The target is a cytotoxin from Sulfobacillus thermosulfidooxidans.

Target sequence: MLIVNDKPIIRSKRFDRMYQRLPAVAQAAIDRAIHLHFCRRIPTRAAPLQTHAGLWELRAGPWRVTFKPMPDGIILRACGPHDRTLARP

Starting antibody Fv, numbered sequentially along each chain: VH: EVQLVQSGAEVKKPGESLKISCKGSGYRFAYYFLGWVRQMPGKGLEWMGIIYPLLSDIRYSPSFQGQVTISADKSISTAYLQWSSLKASDTAMYYCARSKWPFFGFEFWGQGTLVTVSS VL: DIVMTQSPDSLAVSLGERATINCKSSQSNPANKGNLYRTAWYQQKPGQPPKLLIYWLEDRASGVPDRFSGSGSGTDFTLTISSLQAEDVAVYYCQQFFGQGGTFGQGTKVEIK

This is the structural model for those sequences.
């Protein structure tokens, strides 16, 4: 049985804690950005972080998600307001 | 091929305990949400709760909080739904279902486990 | 607690005609406004598990015919079957997610008139 193109979107514990503390409007924006980028494959919302090799940012309006692409999945690392999220990606 | 295979039908008496299972295959079990849904005879669907096995993050519907226990064993790709003391009103079909993310809906469902609780 | 109310409870539609099912969420705080996009629709035929039709308000699941569409605004959202087929006879459920959980509507039975 071949499993192809069903790559998981993995929630780190750090991402989960940060996400759960966000207001509902931020959670909704982040959910939408994750859906559009990873599920609908609209690639213009993400960019590599110049300060951290192998890490990426995903834009969700005023909010950010940081993630690390892996050969067999995507690890979500942090989320929240732009400055706080990108200070520790 | 993603599959969710549930344990077989159960006939029990009130007051007995029960643990039913849902085994996932064809995907990396720990990385996907797994939910439990009740359907009483002739009635609609009721969301019972959800687990993210990687983190053992469990959320219950208020109606089921304290009434059932949801758990998982990642090493054997299996989720569980458990009662400590069954009631006649627990008679229902129970489904497990998988979601990549809660807002993506439940895209894969198990075949259901019929639980009958009668004297 | 959020309650999802579907209307009608049952619906009879002639073959080839439009079927429309409505779902309304109760709202008690601003967080519910963000839940509009966290909605899904399921089809369930007798003796079968539910099948996902629509998620994220309007996205069709894999293999779902384009006669099924979802829409909505505010607390109201709708499943439309543009041209009812015989195989569409089923019970339909809406679901809205909030946080990590979700609530189903009570179901709408669709029959051929």
């Amino acid at each position: 049985m071949l499993i192809v193109n069903d790559k998981p979107i993995i929630r780190s514990k750090r991402f989960d804690r940060m996400y759960q503390r966000l207001p509902a409007v931020a959670q909704a924006a982040i959910d939408r950005a994750i859906h559009l980028h990873f599920c609908r494959r609209i690639p213009t919302r993400a960019a590599p972080l110049q300060t951290h090799a192998g890490l990426w940012e995903l834009r969700a309006g005023p909010w950010r998600v940081t993630f690390k692409p892996m050969p067999d999945g995507i690890i979500l690392r942090a989320c929240g307001p732009h400055d706080r999220t990108l200070a520790r990606p | 091929e993603v599959q969710l295979v549930q344990s077989g039908a159960e006939v029990k008496k009130p007051g007995e305990s029960l643990k039913i299972s849902c085994k996932g295959s064809g995907y990396r079990f720990a990385y996907y949400f797994l939910g439990w849904v009740r359907q009483m005879p002739g009635k609609g669907l009721e969301w019972m709760g959800i687990i993210y096995p990687l983190l053992s993050d469990i959320r219950y519907s208020p109606s089921f909080q304290g009434q059932v226990t949801i758990s998982a064993d990642k090493s054997i790709s299996t989720a569980y739904l458990q009662w400590s003391s069954l009631k006649a009103s627990d008679t229902a079909m129970y489904y497990c279902a998988r979601s990549k993310w809660p807002f993506f809906g439940f895209e894969f469902w198990g075949q259901g486990t019929l639980v009958t609780v009668s004297s | 607690d959020i309650v999802m109310t579907q209307s009608p409870d049952s619906l009879a539609v002639s073959l080839g005609e439009r079927a429309t099912i409505n779902c309304k969420s109760s709202q008690s705080n601003p967080a519910n406004k963000g839940n509009l996009y966290r909605t899904a629709w399921y089809q369930q035929k007798p003796g079968q598990p539910p099948k996902l039709l629509i998620y994220w308000l309007e996205d069709r699941a894999s293999g779902v015919p384009d006669r099924f569409s979802g829409s909505g605004s505010g607390t109201d959202f709708t499943l439309t079957i543009s041209s009812l087929q015989a195989e569409d006879v089923a019970v339909y459920y809406c679901q809205q997610f909030f946080g990590q959980g979700g609530t189903f509507g009570q179901g709408t039975k669709v029959e051929i008139k």

All structures are computer models, and all effects on binding are predicted from them rather than measured.

The first candidate makes four replacements: heavy R28Y, L55K, R59H and R98S. In the starting design, heavy R28 and R98 form salt bridges with target D72 and D6, heavy L55 lies against target K13 and D16, and heavy R59 hydrogen-bonds to target Q20. Where these replacements are made, predicted affinity drops steeply. The complex cannot be placed reliably, so the new contacts are unknown. Removing several charged anchors at once may be the cause.

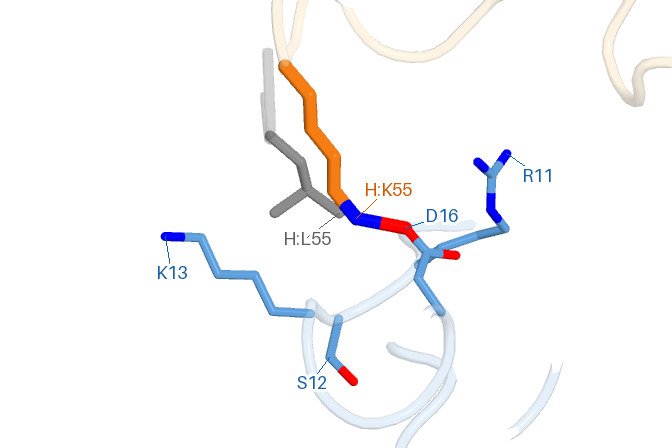
Heavy L55K near target R11, S12, K13 and D16, with the old side chain gray, the new one orange and target residues blue. Each close-up shows one of several predicted models, with close polar atoms joined by dashes; only those that persist from model to model count as bonds in the text.

The next candidate combines heavy Y31V, F33Y and R98T with light D59Y. Heavy Y31 covers target P8 and I10, heavy F33 rests on target R11, heavy R98 pairs with target D6, and light D59 binds target H35 and R40. With these replacements, computed affinity falls sharply. Again no dependable binding mode emerges. Both candidates so far remove heavy R98, but neither isolates it.

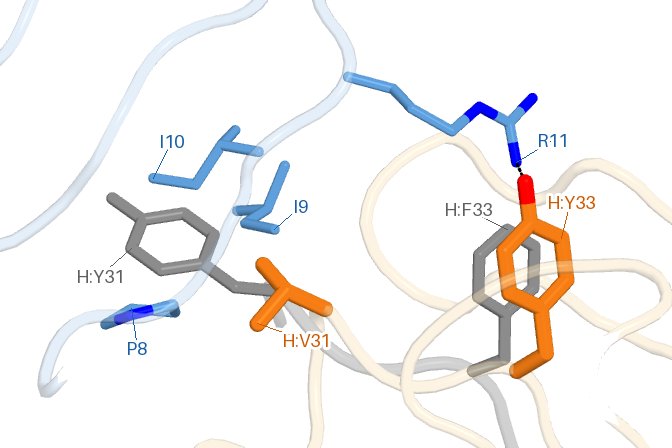
Heavy Y31V and F33Y beside target P8, I9, I10 and R11.

Heavy F33Q, in CDR-H1, replaces the ring that rests on target R11. The modelled interaction gains greatly in strength, and this candidate becomes the parent. The glutamine hydrogen-bonds to target R11, while heavy P102 settles against target D31 and I34, and heavy F103 leaves target D31. An amide can accept a hydrogen bond from arginine, and its smaller bulk may also let CDR-H3 reseat.

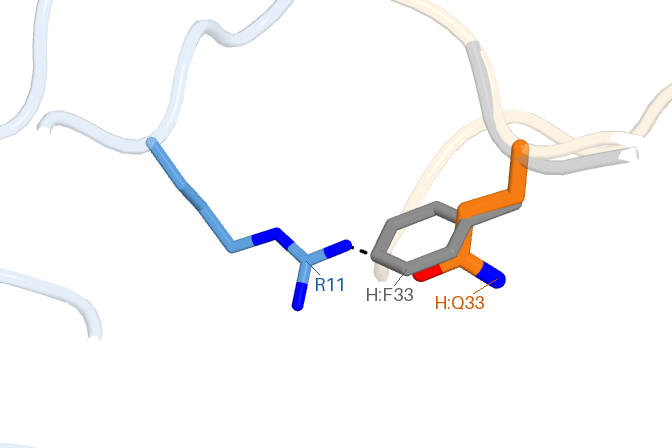
Heavy F33Q next to target R11.

Heavy F104W enlarges a CDR-H3 ring that, in the new parent, touches target D31. This candidate is predicted to bind about as strongly as the parent, which is retained. The indole donates a hydrogen bond to target D31, but that may only repay the cost of stripping water from the carboxylate.

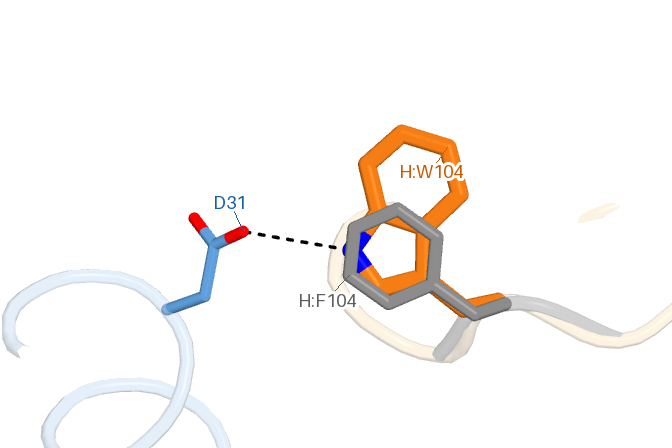
Heavy F104W next to target D31.

Heavy R28S shortens the CDR-H1 side chain that forms a salt bridge with target D72. The modelled association seems to hold, and the parent stays. Serine makes no lasting contact with the target, so the bridge probably contributes little, as is common for ion pairs exposed to water.

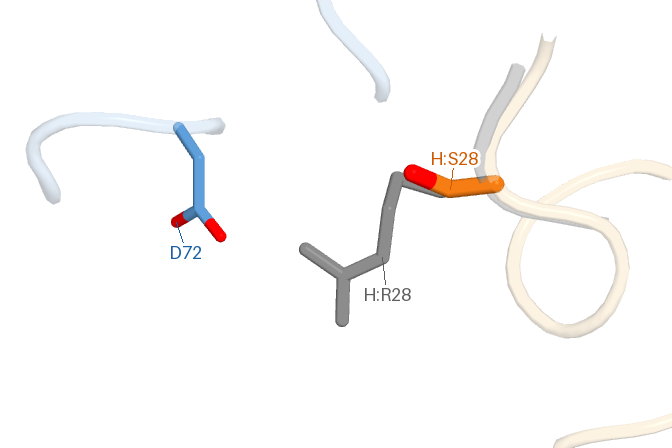
Heavy R28S and target D72.

Heavy R28Y, P102F and F108Y come together with light Y55T. Heavy R28 pairs with target D72, heavy P102 sits on target D31 and I34, heavy F108 grazes target M1, and light Y55, a framework residue, leans on target H35. Where these replacements are made, predicted affinity declines. Heavy Y28 lies against target D72 and heavy F102 turns to target R11 and Y19, while heavy Y108 and light T55 only brush the target. Heavy K100 loses target K7 and I9, and heavy W101 loses target Y19. Exchanging a rigid proline for a large ring may disturb CDR-H3, though the other replacements could share the cost.

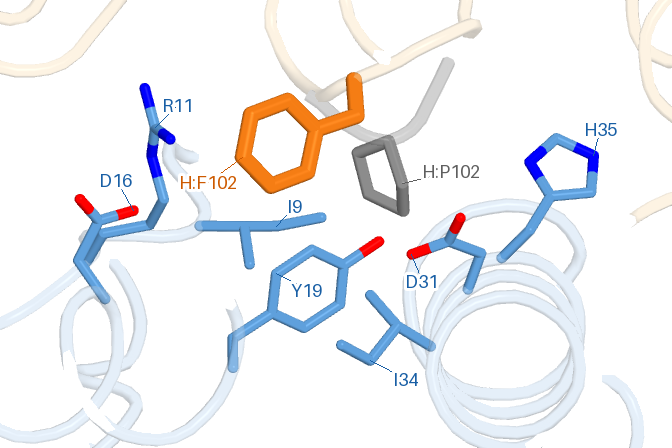
Heavy P102F among target I9, R11, D16, Y19, D31, I34 and H35.

Heavy R59Y changes a CDR-H2 residue that has no persistent target contact in the parent. With it, predicted affinity falls a long way. The tyrosine only skims target Q20, yet CDR-H3 loses its contacts from heavy K100 to target K7, heavy W101 to target Y19 and heavy P102 to target D31. The effect looks indirect, and the local contacts do not explain its size.

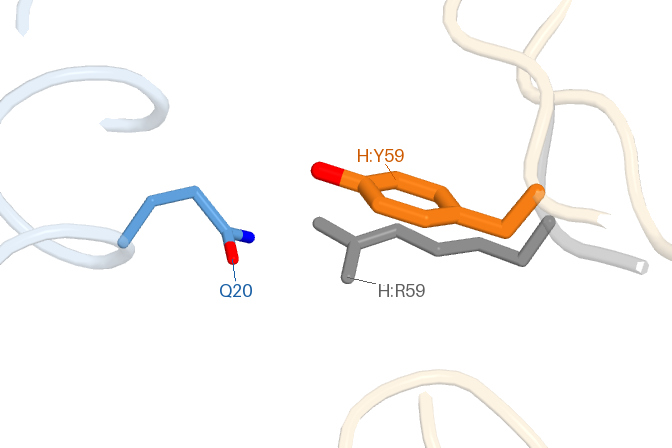
Heavy R59Y near target Q20.

Heavy Y52D replaces a CDR-H2 tyrosine that lies along target R11 and hydrogen-bonds to its backbone. The computed interaction loses strength against the parent. The aspartate forms a salt bridge with target R11, and heavy L55 now touches that arginine too, but the backbone bond and the bond from heavy Q33 are gone. Charge matching apparently cannot make up for a ring that holds both side chain and backbone.

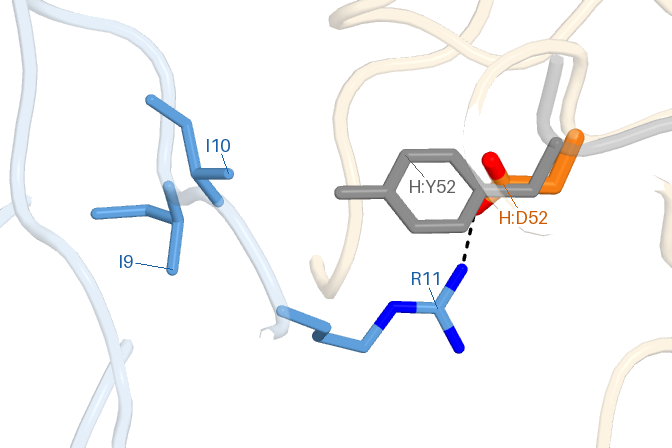
Heavy Y52D beside target I9, I10 and R11.

Heavy L55A and P102T are joined by light L36F and Y55R. Heavy L55 spans target S12, K13 and D16, heavy P102 meets target D31 and I34, light L36 has no regular partner, and light Y55 touches target H35. This candidate is expected to bind more weakly than the parent. The binder shifts on the target: heavy A55 keeps only target D16, heavy T102 keeps only target D31, and light R55 scarcely reaches target H35. Light F36 finds target R32, but heavy W101 leaves target F15 and Y19. Lost hydrophobic packing probably outweighs the additions.

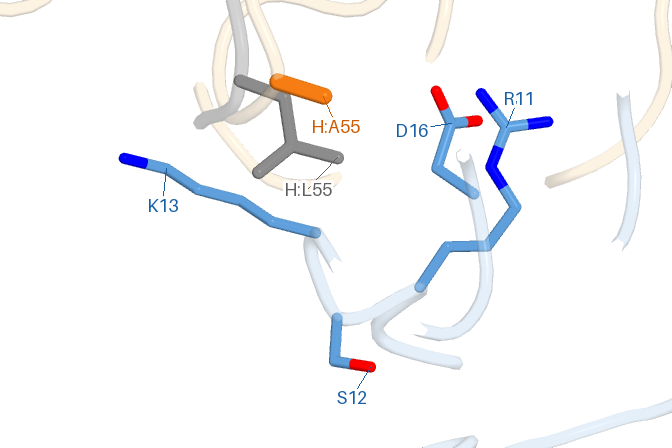
Heavy L55A near target R11, S12, K13 and D16.

The next set is heavy Y31H, Y52V and F103L with light D59L. In the parent, heavy Y31 covers target P8 and I10, heavy Y52 holds target R11, heavy F103 touches target I3 and V4, and light D59 engages target H35 and R40. The modelled association seems to deteriorate badly, with no trustworthy placement of the binder. Changing the rings along the target's P8 to R11 stretch while removing a salt bridge may leave too little to fix its position.

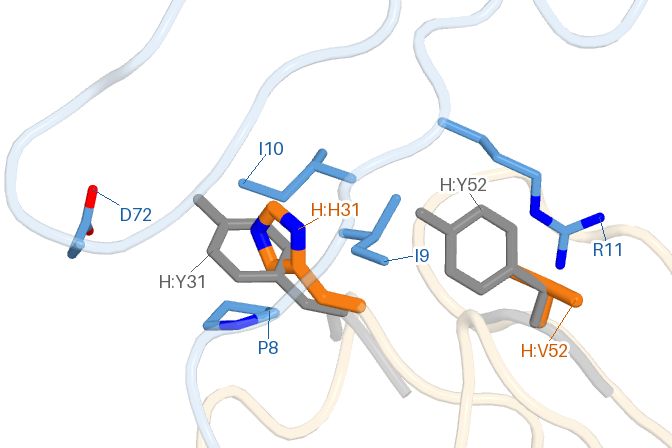
Heavy Y31H and Y52V, laid onto the parent's pose, with target P8, I9, I10, R11 and D72.

Heavy P102K and F103I accompany light D59L and S62W. Heavy P102 contacts target D31 and I34, heavy F103 target I3 and V4, and light D59 target H35 and R40. Light S62 nestles against target M1 to I3 and bonds to the backbone of target L2. Where these replacements are made, predicted affinity plunges. Heavy K102 just reaches target Y19, heavy I103 moves to target D31, and light W62 meets only target V4. Light L59 still touches both partners but cannot bond to them. Heavy W101 leaves target I9 and I34, and heavy E107 comes close to the like-charged target D6. Both lost bonds and poorer packing are plausible causes.

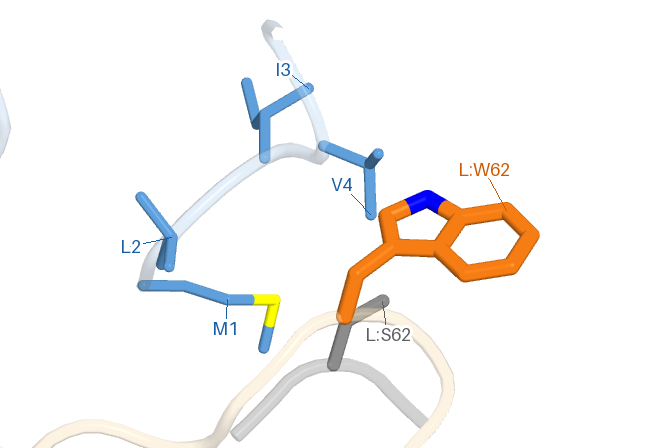
Light S62W beside target M1, L2, I3 and V4.

Heavy R28H returns to the arginine paired with target D72. With it, computed affinity falls. Histidine keeps no stable target contact, while heavy D57 gains a salt bridge to target R11. Serine gives up the same target D72 bridge at no evident cost, so the contacts leave this decline unexplained.

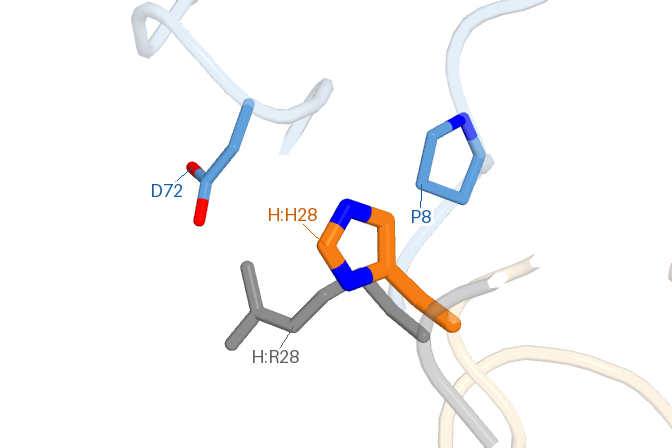
Heavy R28H near target P8 and D72.

Heavy W101F and E107D are combined with light L36V and D59E. Heavy W101 sits among target I9, R11, F15, Y19, I34 and L76, and heavy E107 touches target I3. Light L36 is free of the target, and light D59 binds target H35 and R40. The predicted interaction keeps roughly the strength of the parent, which remains in place. Heavy F101 retains target R11, F15, Y19 and L76, and light E59 preserves the salt bridge, while heavy D107 and light V36 hold no contacts. Heavy K100 and light Y55 lose some of theirs. Keeping an aromatic ring and an acid at the engaged positions may be enough.

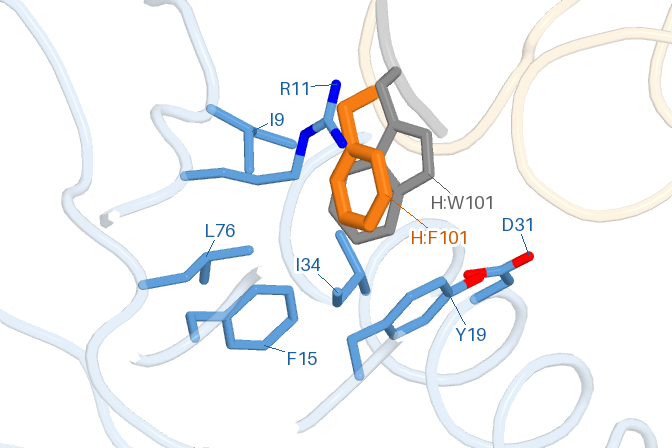
Heavy W101F among target I9, R11, F15, Y19, D31, I34 and L76.

Heavy Q33F, Y52H and K100R come with light R38S. Heavy Q33 and Y52 both bond to target R11, heavy K100 bonds to the backbone of target N5 and K7 while lying over target P8 and I9, and light R38 pairs with target D31. This candidate is predicted to bind far more weakly than the parent, and its orientation is unresolved. Undoing the favorable heavy F33Q probably contributes, as may the other changes around target R11 and D31.

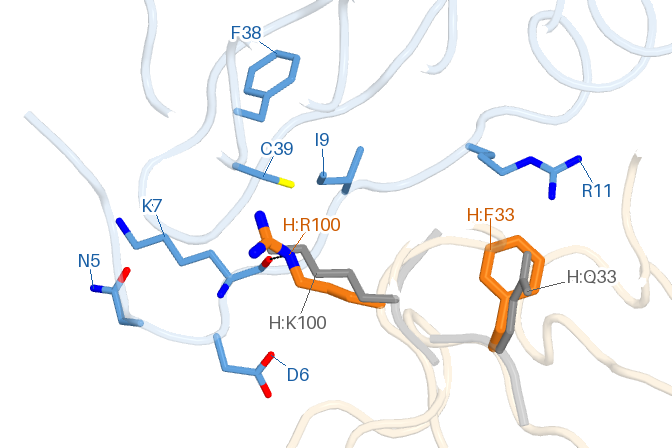
Heavy K100R and Q33F with target N5, D6, K7, I9, R11, F38 and C39.

Heavy L55I, R59Y, F103L and F104L are made together. Heavy L55 touches target S12, K13 and D16, heavy R59 has no firm partner, heavy F103 touches target I3 and V4, and heavy F104 touches target D31. The modelled association seems to deteriorate greatly. Heavy I55 keeps target K13 and D16, heavy L103 moves to target C39, and heavy L104 hardly reaches target D31. Heavy Y59 now hydrogen-bonds to target Q20, but this replacement is very costly alone and could account for much of the loss.

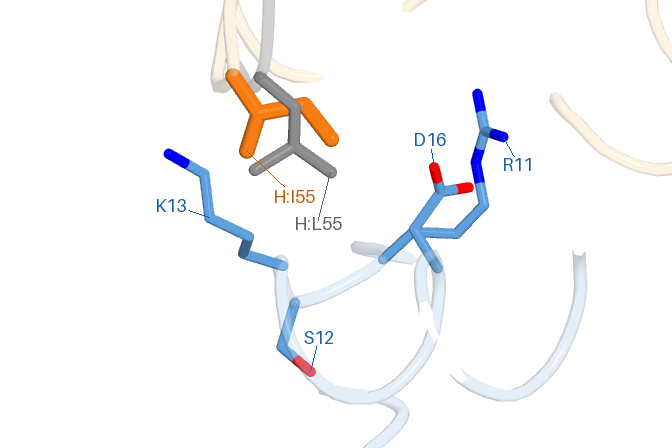
Heavy L55I near target R11, S12, K13 and D16.

Another candidate carries heavy Y32F, L55Y, K100Y and W101Y. Heavy Y32 touches target P8 and bonds to the backbone of target D6, and heavy L55 spans target S12, K13 and D16. Heavy K100 runs along target N5 to I9, and heavy W101 fills the patch around target I9, F15, I34 and L76. Where these replacements are made, predicted affinity climbs, and this candidate becomes the parent. Heavy F32 keeps target P8, and heavy Y55 adds a hydrogen bond to target D16. Heavy Y100 lies on target K7 and I9, retaining the backbone bond to the former, while heavy Y101 contacts target I9, R11, I34 and L76. Heavy P102 moves to target R11, light W56 bonds to target H35, and heavy Q33 loses its bond. Tyrosine's mix of packing and hydrogen bonding may suit this partly polar surface, but no single replacement can be credited.

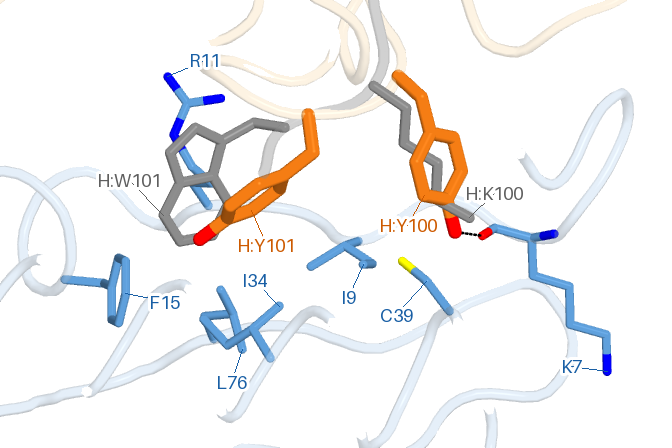
Heavy W101Y and K100Y among target K7, I9, R11, F15, I34, C39 and L76.

Heavy L54H alters a CDR-H2 leucine that only brushes target I10 and R11. With it, predicted affinity stays about where it was, and the parent is kept. Histidine makes the same glancing contacts, probably too slight for its chemistry to matter.

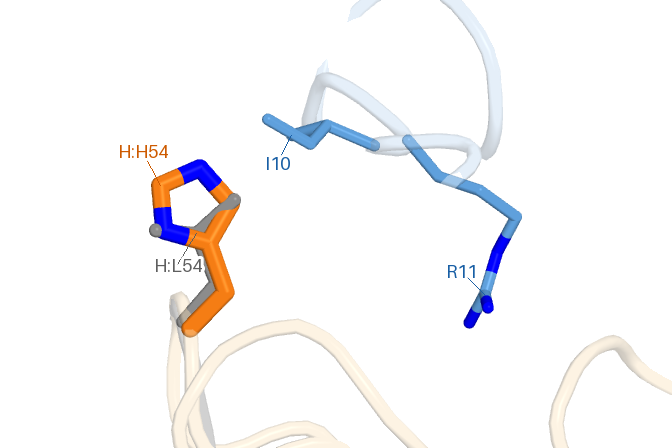
Heavy L54H near target I10 and R11.

The best design overall carries heavy Y32F, F33Q, L55Y, K100Y and W101Y, with the light chain unchanged. Its interface is modelled with confidence, and it is predicted to bind far more strongly than the starting design.

Final sequence: VH: EVQLVQSGAEVKKPGESLKISCKGSGYRFAYFQLGWVRQMPGKGLEWMGIIYPLYSDIRYSPSFQGQVTISADKSISTAYLQWSSLKASDTAMYYCARSYYPFFGFEFWGQGTLVTVSS VL: DIVMTQSPDSLAVSLGERATINCKSSQSNPANKGNLYRTAWYQQKPGQPPKLLIYWLEDRASGVPDRFSGSGSGTDFTLTISSLQAEDVAVYYCQQFFGQGGTFGQGTKVEIK

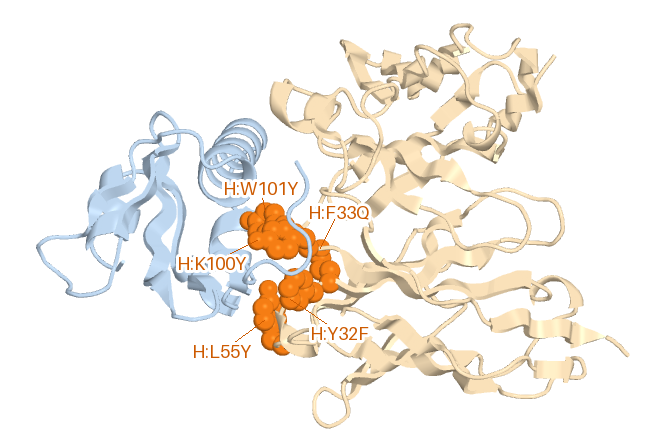
The final complex, with the target pale blue, the binder pale orange and side chains that differ from the start as orange spheres.

The predictions favor a binder that lays aromatic rings along the target's K7 to R11 stretch and bonds to its backbone. Heavy Y31, F32, Y52 and Y100 do this, while an aromatic at heavy 101 reaches the hydrophobic patch around target I34 and L76. Glutamine at heavy 33 gives the only gain traced to a single replacement, although its bond to target R11 does not persist in the best design. Tyrosine at heavy 55 belongs to the other favorable change and offers target D16 a hydroxyl.

On the neighboring helix, the favored designs keep an aromatic at heavy 104 and light W56 near target D31 and H35, light R38 opposite target D31, and an acid at light 59 opposite target R40. Evidence for the two charged positions comes only from combined replacements. Heavy 54 tolerates histidine, and heavy 28 tolerates serine.

The predictions argue against tyrosine at heavy 59, aspartate at heavy 52 and histidine at heavy 28. Less directly, they also discourage replacing heavy R98 or P102. A new salt bridge or hydrogen bond is not enough by itself to raise predicted affinity, particularly when it displaces existing packing or backbone bonds.